Reading a mixed surface: a nanobody on a fibronectin type-III domain

How does a binder grip a surface that is greasy in one place and charged in the next? This site poses that problem. Exposed leucine, isoleucine and phenylalanine side chains invite hydrophobic packing, yet a glutamate and a lysine stand on the strands beside them, and a neighbouring loop offers bare backbone that can be satisfied only by hydrogen bonds.

The target is a fibronectin type-III domain-containing protein from Clupeocephala, and the sequence shown may be one domain of it. The binder is a nanobody, which reaches the target mainly through three loops, CDR1, CDR2 and CDR3. Every structure and every verdict on binding here is computed; none is a laboratory measurement. Residues are counted straight along each chain, not by an antibody numbering scheme.

Target sequence: MPGVPGQPGKFKVSKVADTHIELTWEPAYTKEGIVNYELLYKPVKFGSLEKLTFGPRSSYTVEGLKANTEYSFSLAAISNKGIGAFTNELVQRTLQASMSQFDCVHLLYLQ

Starting nanobody sequence: QVQLVESGGGLVQAGGSLRLACIASGRTSDILLQAWFRQAPGKEREFVAAILLSIDLAYYGESVKGRFTISRDNAKNTVYLQMNRLKPEDTAVYFCAAVFVLKGLQYDPEEYAFWGQGTQVTVSS

The two are predicted to dock like this:
Amino acid sequence: MPGVPGQPGKFKVSKVADTHIELTWEPAYTKEGIVNYELLYKPVKFGSLEKLTFGPRSSYTVEGLKANTEYSFSLAAISNKGIGAFTNELVQRTLQASMSQFDCVHLLYLQ
Amino acid sequence: QVQLVESGGGLVQAGGSLRLACIASGRTSDILLQAWFRQAPGKEREFVAAILLSIDLAYYGESVKGRFTISRDNAKNTVYLQMNRLKPEDTAVYFCAAVFVLKGLQYDPEEYAFWGQGTQVTVSS
């Protein structure tokens, strides 16, 4: 396809925390060069679709997520000739909130 | 969902101009890509233009590049198609379309989930 980027490869989760998730991928193929990526994410059950647009890179940390919540992610590359197909949805649950509960329990055990 | 309503079609002489508008309502903040397609009698739907709403990046079909301009007014949830130097071969019903997530190519009408009813543009010689 002339100038329209291919789908980013090996789109996966690389780090999981309670309020953020790091995603990694391999650059999509394009002769025109990538000008941006569009990342879509939402809570699986309830919540609005969020859209993030950023420059060329191979990883991104999505912050401000709710703890113990399942999110779906998909990613597309953008060139001056078009936006490519989004990846299949990548689903990941954030960890349980550890800061208030873990710190309290952890401090009790260390004493 | 999303509802789309086109306006601005009509009869115009070759060489003239028209401006189409597409007003969106419903889940408009979820729209990724909004596009114009056209269909002449007996022909397949043809991609005209699209705008990627996150960064206002415009894409055009080869037959209209340099003559048509797609733009938007986000405050009014309205996308425009400015059509200049119109030719008789631009005569068609023009449709506004929108999609939340693109699984294939932006010029493929099957990728678009929401459609207006269309507005007729007739260019006389």
């Amino acid at each position: 396809m002339p100038g329209v980027p291919g789908q980013p490869g090996k789109f996966k989760v690389s780090k999981v925390a309670d309020t953020h998730i790091e995603l990694t991928w391999e650059p999509a193929y394009t002769k025109e060069g990538i000008v941006n990526y569009e990342l879509l994410y939402k809570p699986v059950k309830f919540g609005s679709l969020e859209k993030l647009t950023f420059g060329p890179r191979s990883s991104y940390t999505v912050e401000g997520l709710k703890a113990n919540t399942e999110y779906s992610f998909s990613l597309a590359a953008i060139s001056n000739k078009g936006i490519g197909a989004f990846t299949n949805e990548l689903v990941q649950r954030t960890l349980q909130a550890s800061m208030s509960q873990f710190d309290c329990v952890h401090l009790l055990y260390l004493q | 969902q999303v509802q789309l309503v086109e306006s601005g079609g009509g009869l115009v002489q070759a060489g003239g101009s028209l401006r189409l508008a597409c007003i969106a309502s419903g889940r408009t903040s979820d729209i990724l890509l909004q596009a114009w397609f056209r269909q002449a009698p007996g022909k397949e739907r043809e991609f005209v233009a699209a705008i990627l709403l996150s960064i206002d990046l415009a894409y055009y079909g080869e037959s209209v590049k340099g003559r048509f301009t797609i733009s938007r007014d986000n405050a009014k949830n309205t996308v425009y198609l400015q059509m200049n130097r119109l030719k008789p071969e631009d005569t068609a019903v023009y449709f506004c379309a929108a999609v939340f997530v693109l699984k294939g190519l932006q010029y493929d009408p099957e990728e678009y989930a929401f459609w207006g009813q269309g507005t007729q543009v007739t260019v006389s010689s």

In the starting model, the backbones of the binder's Ser29 and Ile31 hydrogen-bond to the target's Lys51. Leu32, Leu52, Val101 and Leu102 cover the greasy patch around the target's Leu40, Ile78, Ile83 and Phe86. Tyr59 and Gln106 reach the backbone of the target's loop. This is the first baseline, and each design below is compared with the baseline of its moment.

Q: Phe100 lies in CDR3 and only grazes the target's Leu40. For the Phe100 to Leu variant, indicate the direction of any change in binding to the target.

A: No directional change is predicted, so the baseline stays. Leu100 makes the same marginal contact with Leu40. One hydrophobic side chain replaces another at the fringe of the site, which probably explains the flat result.

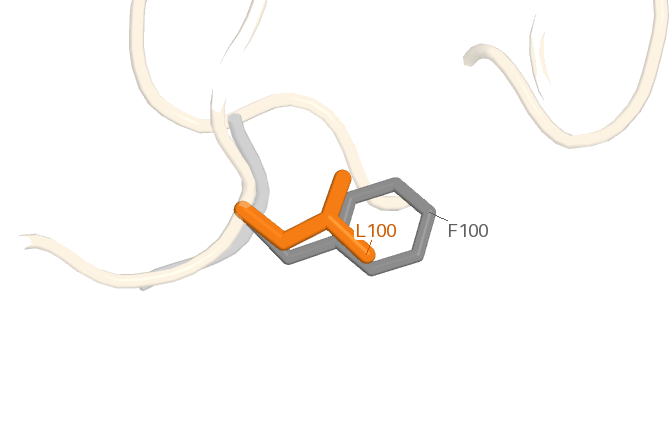
Phe100 to Leu in close-up, old side chain gray and new one orange; no target residue (these are blue in the close-ups) is near enough to be drawn. Here and below, any dashes link polar atoms that lie close in one sampled model; the description keeps to bonds found in a majority of the models.

Q: Asp30, in CDR1, sits at the margin of the target's Leu49 and Lys51. Briefly: Asp30 to Gly and binding?

A: Impairs it, by a large predicted margin, and the baseline is kept. The model no longer places the binder reliably, so there are no new contacts to read. Glycine removes a negative charge near the positive Lys51, a plausible but partial reason given how slight the original contact is.

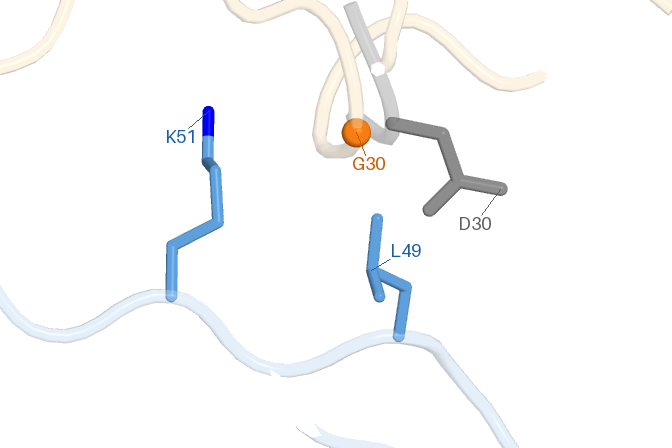
Asp30 to Gly, with the target's Leu49 and Lys51.

Q: Two mutations arrive together. Leu52, in CDR2, packs against the target's Ile78 and Ile83; Gly104, in CDR3, lightly meets Gly84 and Ala85 on the target's loop. What verdict would you give Leu52 to Asn with Gly104 to Ile for binding the target?

A: Unfavourable; predicted binding goes down sharply, and neither mutation is kept. No dependable arrangement emerges at either position. Asparagine is polar where leucine meets two isoleucines, which may contribute, but the pair cannot be untangled here.

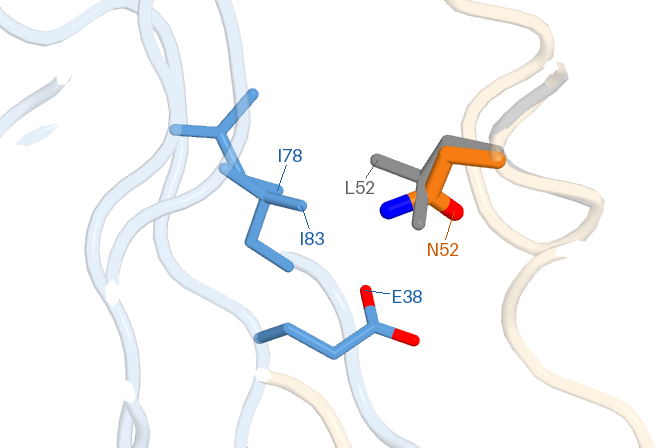
Leu52 to Asn, laid onto the earlier design's pose, with the target's Glu38, Ile78 and Ile83.

Q: Gly104 is now changed by itself, from the same baseline, where it lightly meets the target's Gly84 and Ala85. For the Gly104 to Trp variant, indicate the direction of any change in binding to the target.

A: Downward: binding is predicted to deteriorate badly, and the baseline stands. The model finds no trustworthy pose. Tryptophan is the largest side chain and glycine has none, so a shortage of room beside the loop is the likely trouble.

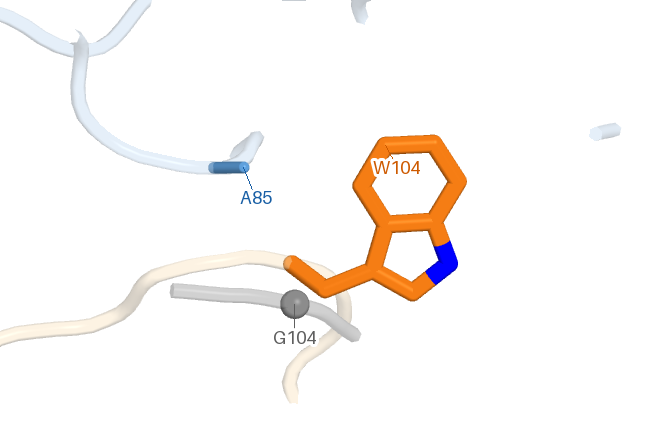
Gly104 to Trp, laid onto the earlier design's pose, with the target's Ala85.

Q: Asp30 to Gly returns, joined by a mutation in CDR2. Asp30 lies near the target's Leu49 and Lys51. Tyr59 hydrogen-bonds through its side chain to the backbone of Ser79 and lies against Asn80, Lys81 and Gly82. Briefly: Asp30 to Gly with Tyr59 to Ala and binding?

A: Impairs it, again by a large predicted margin; the baseline is unchanged. Neither new residue has a reliable position. Alanine can supply neither the hydroxyl nor the aromatic ring of Tyr59, but Asp30 to Gly alone already fares this badly, so the cost of losing Tyr59 stays unknown.

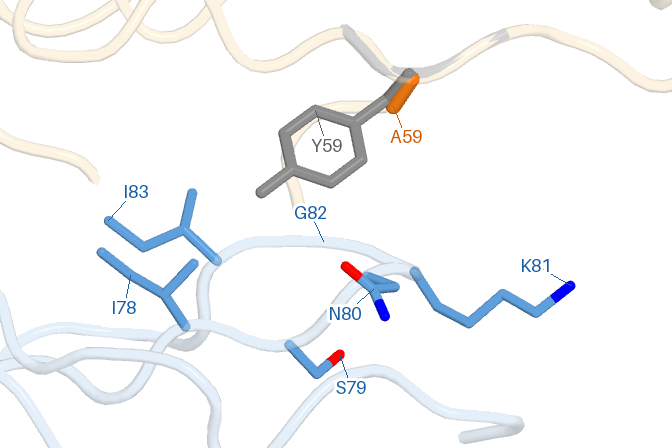
Tyr59 to Ala, laid onto the earlier design's pose, with the target's Ile78, Ser79, Asn80, Lys81, Gly82 and Ile83.

Q: Leu105, in CDR3, packs on Met1 at the target's very start. What verdict would you give Leu105 to Ser for binding the target?

A: Favourable; predicted binding goes up, and Ser105 joins the baseline. Ser105 itself has no lasting contact with the target, but nearby Tyr107 gains a side-chain hydrogen bond to the backbone of Lys81. A small polar residue may simply suit a spot that the target does not cover.

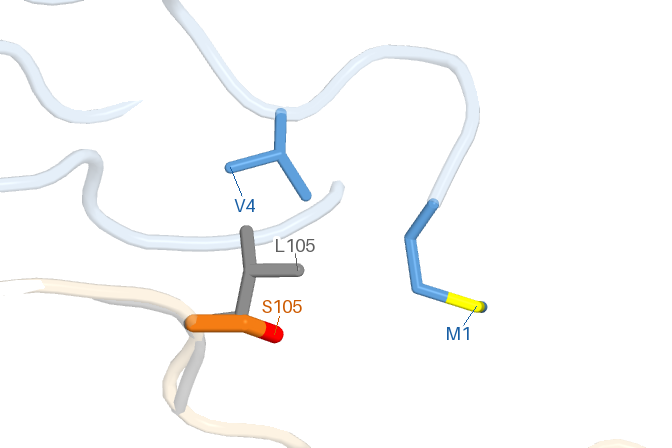
Leu105 to Ser, with the target's Met1 and Val4.

Q: With Ser105 in place, two CDR3 residues change. The backbone of Leu102 pairs with that of the target's Phe86; Tyr107 packs on Met1 and hydrogen-bonds to the backbone of Lys81. For the Leu102 to Phe, Tyr107 to Phe variant, indicate the direction of any change in binding to the target.

A: Downward: binding is predicted to deteriorate, and the baseline stays. Phe102 packs on Ile83 but its backbone pairing is gone. Phe107 keeps Met1 and, lacking a hydroxyl, loses the hydrogen bond to Lys81. Elsewhere, Leu32 leaves Ile83 and Ile55 leaves Ile78. Which mutation does more harm is unclear.

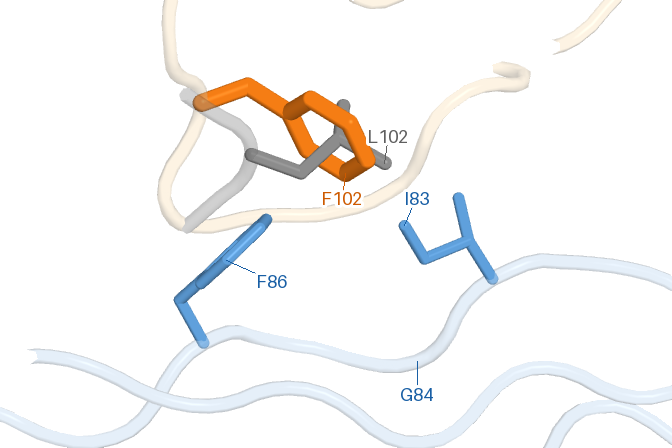
Leu102 to Phe, with the target's Ile83, Gly84 and Phe86.

Q: Ser54, in CDR2, hydrogen-bonds to the target's Glu38, while Gly104 grazes Ala85. Briefly: Ser54 to Asp with Gly104 to Val and binding?

A: Impairs it, the model predicts, and the baseline holds. Asp54 gains a salt bridge with Lys51 and a hydrogen bond to Thr53, but its negative charge also sits close to that of Glu38, a likely penalty. Val104 still only grazes Ala85, and Leu52 loses its packing on Ile83. The two mutations' shares cannot be separated.

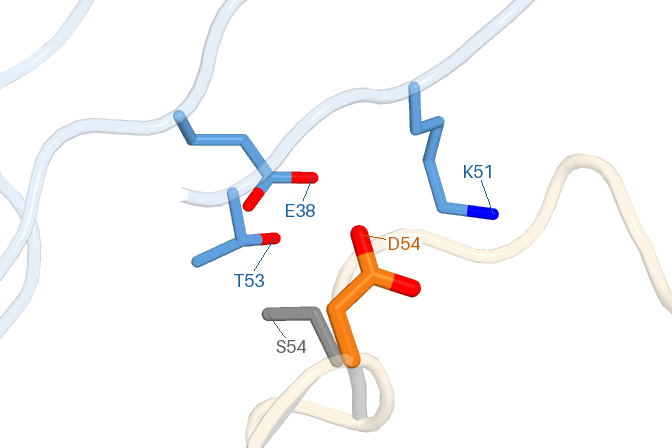
Ser54 to Asp, with the target's Glu38, Lys51 and Thr53.

Q: Two CDR2 positions change. Ser54 hydrogen-bonds to the target's Glu38, and Leu57 lies at the edge of Ile78, Ser79 and Asn80. What verdict would you give Ser54 to Tyr with Leu57 to Thr for binding the target?

A: Unfavourable; predicted binding falls steeply, and the baseline remains. The model settles on no credible pose. Tyrosine is far bulkier than serine, so crowding near Glu38 is a reasonable suspicion, though the threonine may share the blame.

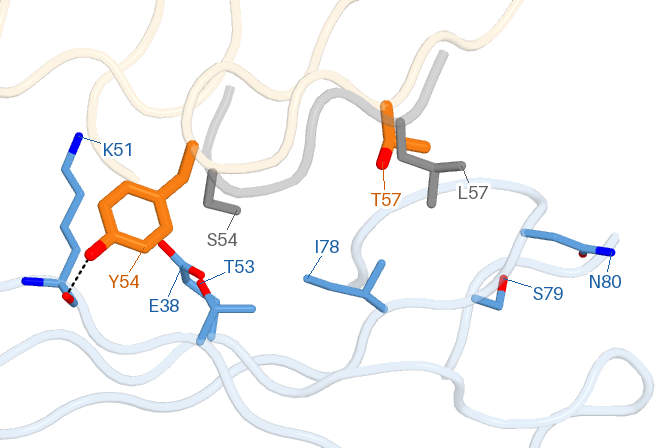
Ser54 to Tyr and Leu57 to Thr, with the target's Glu38, Lys51, Thr53, Ile78, Ser79 and Asn80.

Q: Leu102, whose backbone pairs with that of the target's Phe86, is changed alone. For the Leu102 to Asp variant, indicate the direction of any change in binding to the target.

A: Downward: a severe loss of binding is predicted, and the baseline is retained. The binder's placement becomes uncertain. Aspartate brings a negative charge to a hydrophobic neighbourhood that includes Ile83 and Phe86, the probable cause.

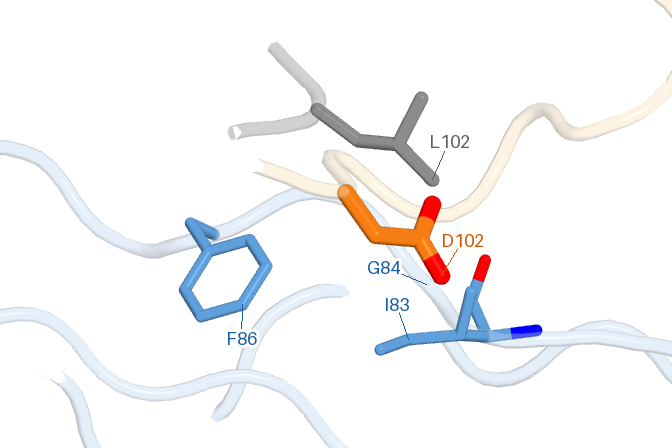
Leu102 to Asp, laid onto the earlier design's pose, with the target's Ile83, Gly84 and Phe86.

Q: Val101, in CDR3, packs on the target's Leu40 and Phe86; Gly104 touches Ala85 lightly. Briefly: Val101 to Phe with Gly104 to Pro and binding?

A: Impairs it, with a large predicted drop, and the baseline carries on. Phe101 retains only a faint touch on Leu40, and Pro104 has no stable contact. Leu52 comes away from Ile83, and Leu102 loses its backbone pairing with Phe86. The larger Phe101 may fit poorly, but Pro104 could equally be responsible.

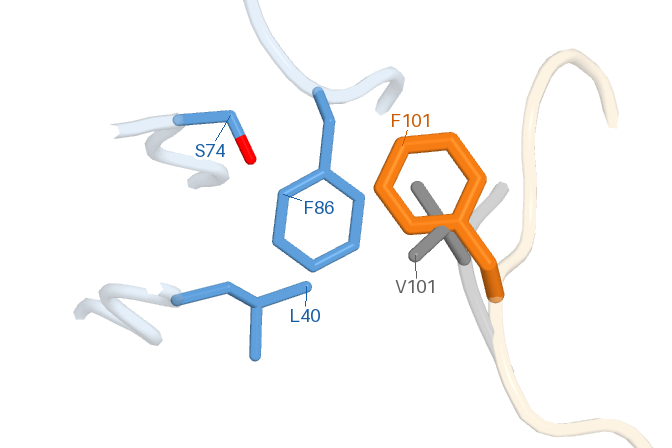
Val101 to Phe, with the target's Leu40, Ser74 and Phe86.

Q: Ile55, in CDR2, packs on the target's Thr53 and Ile78, and Leu102 keeps its backbone pairing with Phe86. What verdict would you give Ile55 to Trp with Leu102 to Tyr for binding the target?

A: Unfavourable; predicted binding goes down heavily, and the baseline is untouched. There is no pose firm enough to interpret. Both new side chains are larger than the old ones, so crowding is possible, at either position or both.

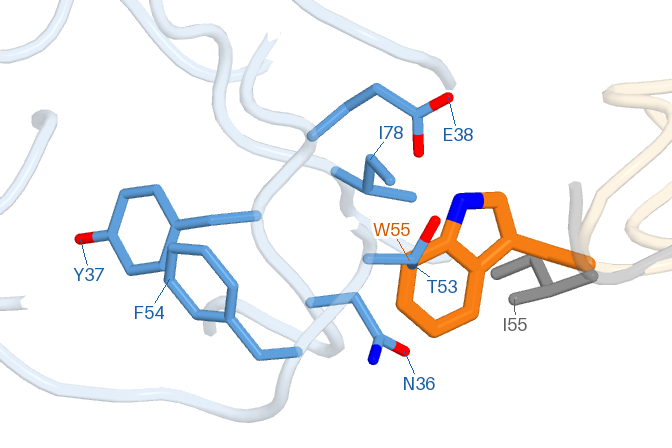
Ile55 to Trp, laid onto the earlier design's pose, with the target's Asn36, Tyr37, Glu38, Thr53, Phe54 and Ile78.

Q: Leu57, in CDR2, skims the target's Ile78, Ser79 and Asn80. Glu111, late in CDR3, has no steady contact with the target. For the Leu57 to Lys, Glu111 to Gln variant, indicate the direction of any change in binding to the target.

A: Upward: binding is predicted to improve, and both mutations enter the baseline beside Ser105. Lys57 hydrogen-bonds to Asn80 and packs on it, while Gln111 still has no steady contact. Tyr107 now packs on Pro2 and Val4, though Val101 gives up Leu40. A polar partner for polar Asn80 is a sensible reason, but the gain belongs to the pair.

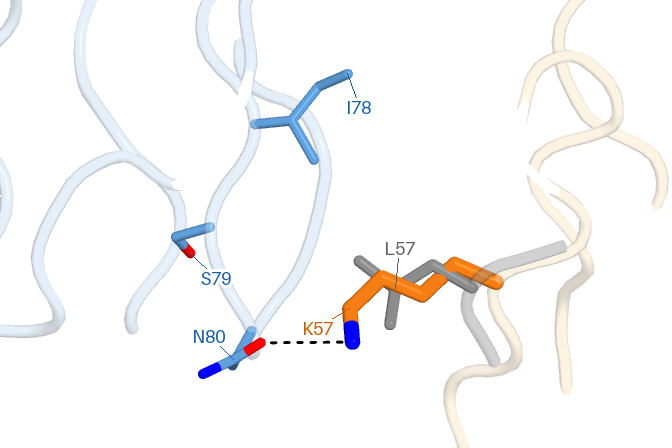
Leu57 to Lys, with the target's Ile78, Ser79 and Asn80.

Q: In the updated baseline, Leu102 packs on the target's Ile83 and keeps its backbone pairing with Phe86. Briefly: Leu102 to Ile and binding?

A: No effect is predicted, so leucine stays in the baseline. Ile102 preserves both interactions, and neighbouring Lys103 adds a side-chain hydrogen bond to the backbone of Thr87. The two residues are similar in size and greasiness, which fits the even result.

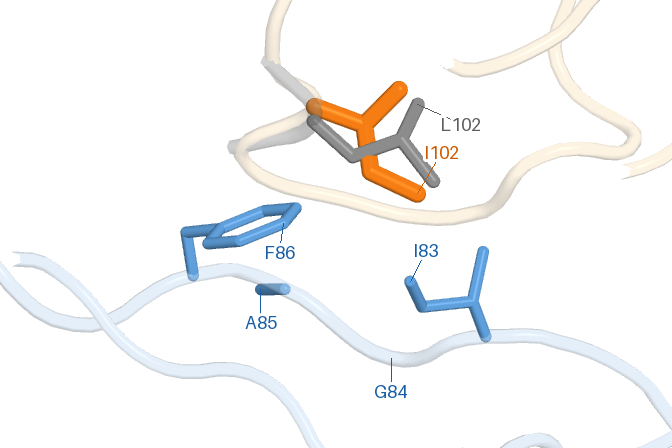
Leu102 to Ile, with the target's Ile83, Gly84, Ala85 and Phe86.

Q: Leu32, in CDR1, packs on the target's Glu38, Ile83 and Phe86. What verdict would you give Leu32 to Tyr for binding the target?

A: Unfavourable; predicted binding drops a long way, and the baseline keeps leucine. Yet Tyr32 packs on the same target residues. Leu33 and Tyr59 gain packing on Ile83, and Val101 regains Leu40, while Gln106 loses Gly82 and Tyr107 loses Pro2. These contacts do not account for so large a fall.

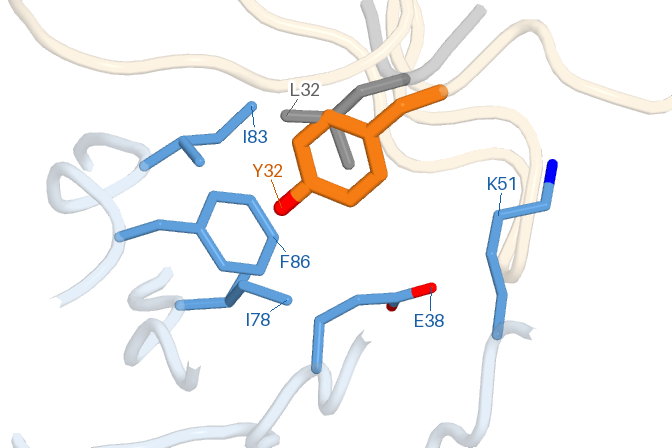
Leu32 to Tyr, with the target's Glu38, Lys51, Ile78, Ile83 and Phe86.

Q: Leu52 packs on the target's Ile78 and Ile83. For the Leu52 to Ile variant, indicate the direction of any change in binding to the target.

A: No directional change is predicted, and the baseline stays as it is. Ile52 packs on the same pair of isoleucines. Again one branched hydrophobic residue stands in for another, a likely reason for the tie.

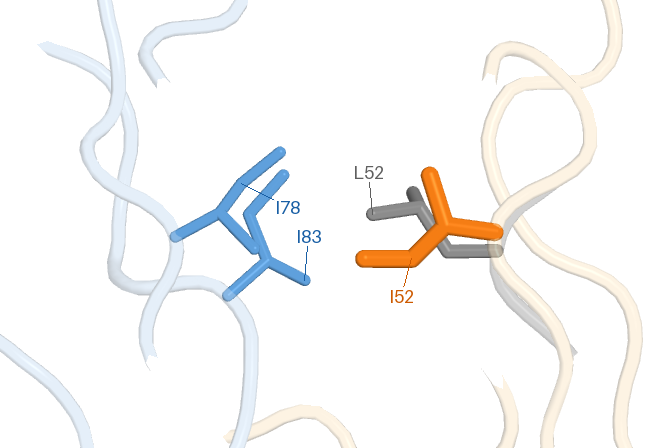
Leu52 to Ile, with the target's Ile78 and Ile83.

The overall best is therefore the baseline carrying Leu105 to Ser, Leu57 to Lys and Glu111 to Gln. It is predicted to bind far better than the starting nanobody.

Final nanobody sequence: QVQLVESGGGLVQAGGSLRLACIASGRTSDILLQAWFRQAPGKEREFVAAILLSIDKAYYGESVKGRFTISRDNAKNTVYLQMNRLKPEDTAVYFCAAVFVLKGSQYDPEQYAFWGQGTQVTVSS

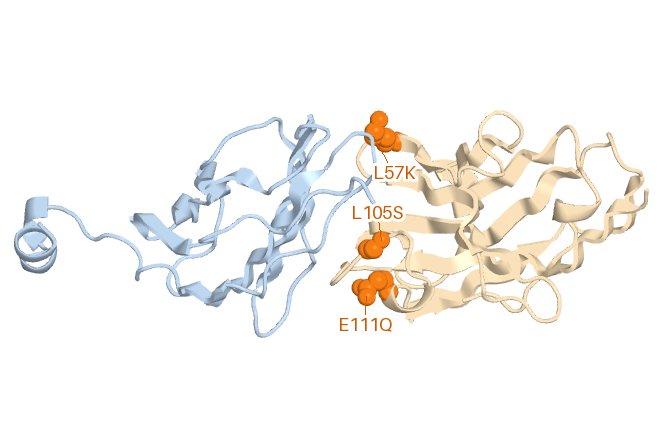
The whole final complex, target pale blue and binder pale orange, with the side chains that differ from the start shown as orange spheres.

What does this target want from a binder? The predictions favor a hydrophobic centre with polar edges. Positions 32, 52 and 102 cover the greasy patch around Ile78, Ile83 and Phe86. Leucine or isoleucine serves equally well at 52 and 102, while aspartate at 102 and tyrosine at 32 are each predicted to be very costly. Val101 and Ile55 also pack here; their larger aromatic replacements fail only in company, so the warning against them is tentative.

Around that centre, polar groups earn their place. Tyr59 and Tyr107 hydrogen-bond to the target loop's backbone, and keeping their hydroxyls looks prudent, although neither is tested alone. Lysine at 57 meets Asn80 in a better design, with credit shared with Gln111. Serine at 105 is favored on its own evidence. Asp30 is worth keeping near Lys51, since glycine there is predicted to be ruinous. Ser54 suits the neighbourhood of Glu38; aspartate and tyrosine both appear in poorer designs, each alongside another mutation.

Above all, leave Gly104 small. Tryptophan alone is predicted to do great harm, and isoleucine, valine and proline all occur in losing pairs. Avoid bulk beside the loop, and avoid negative charge against Ile83 and Phe86.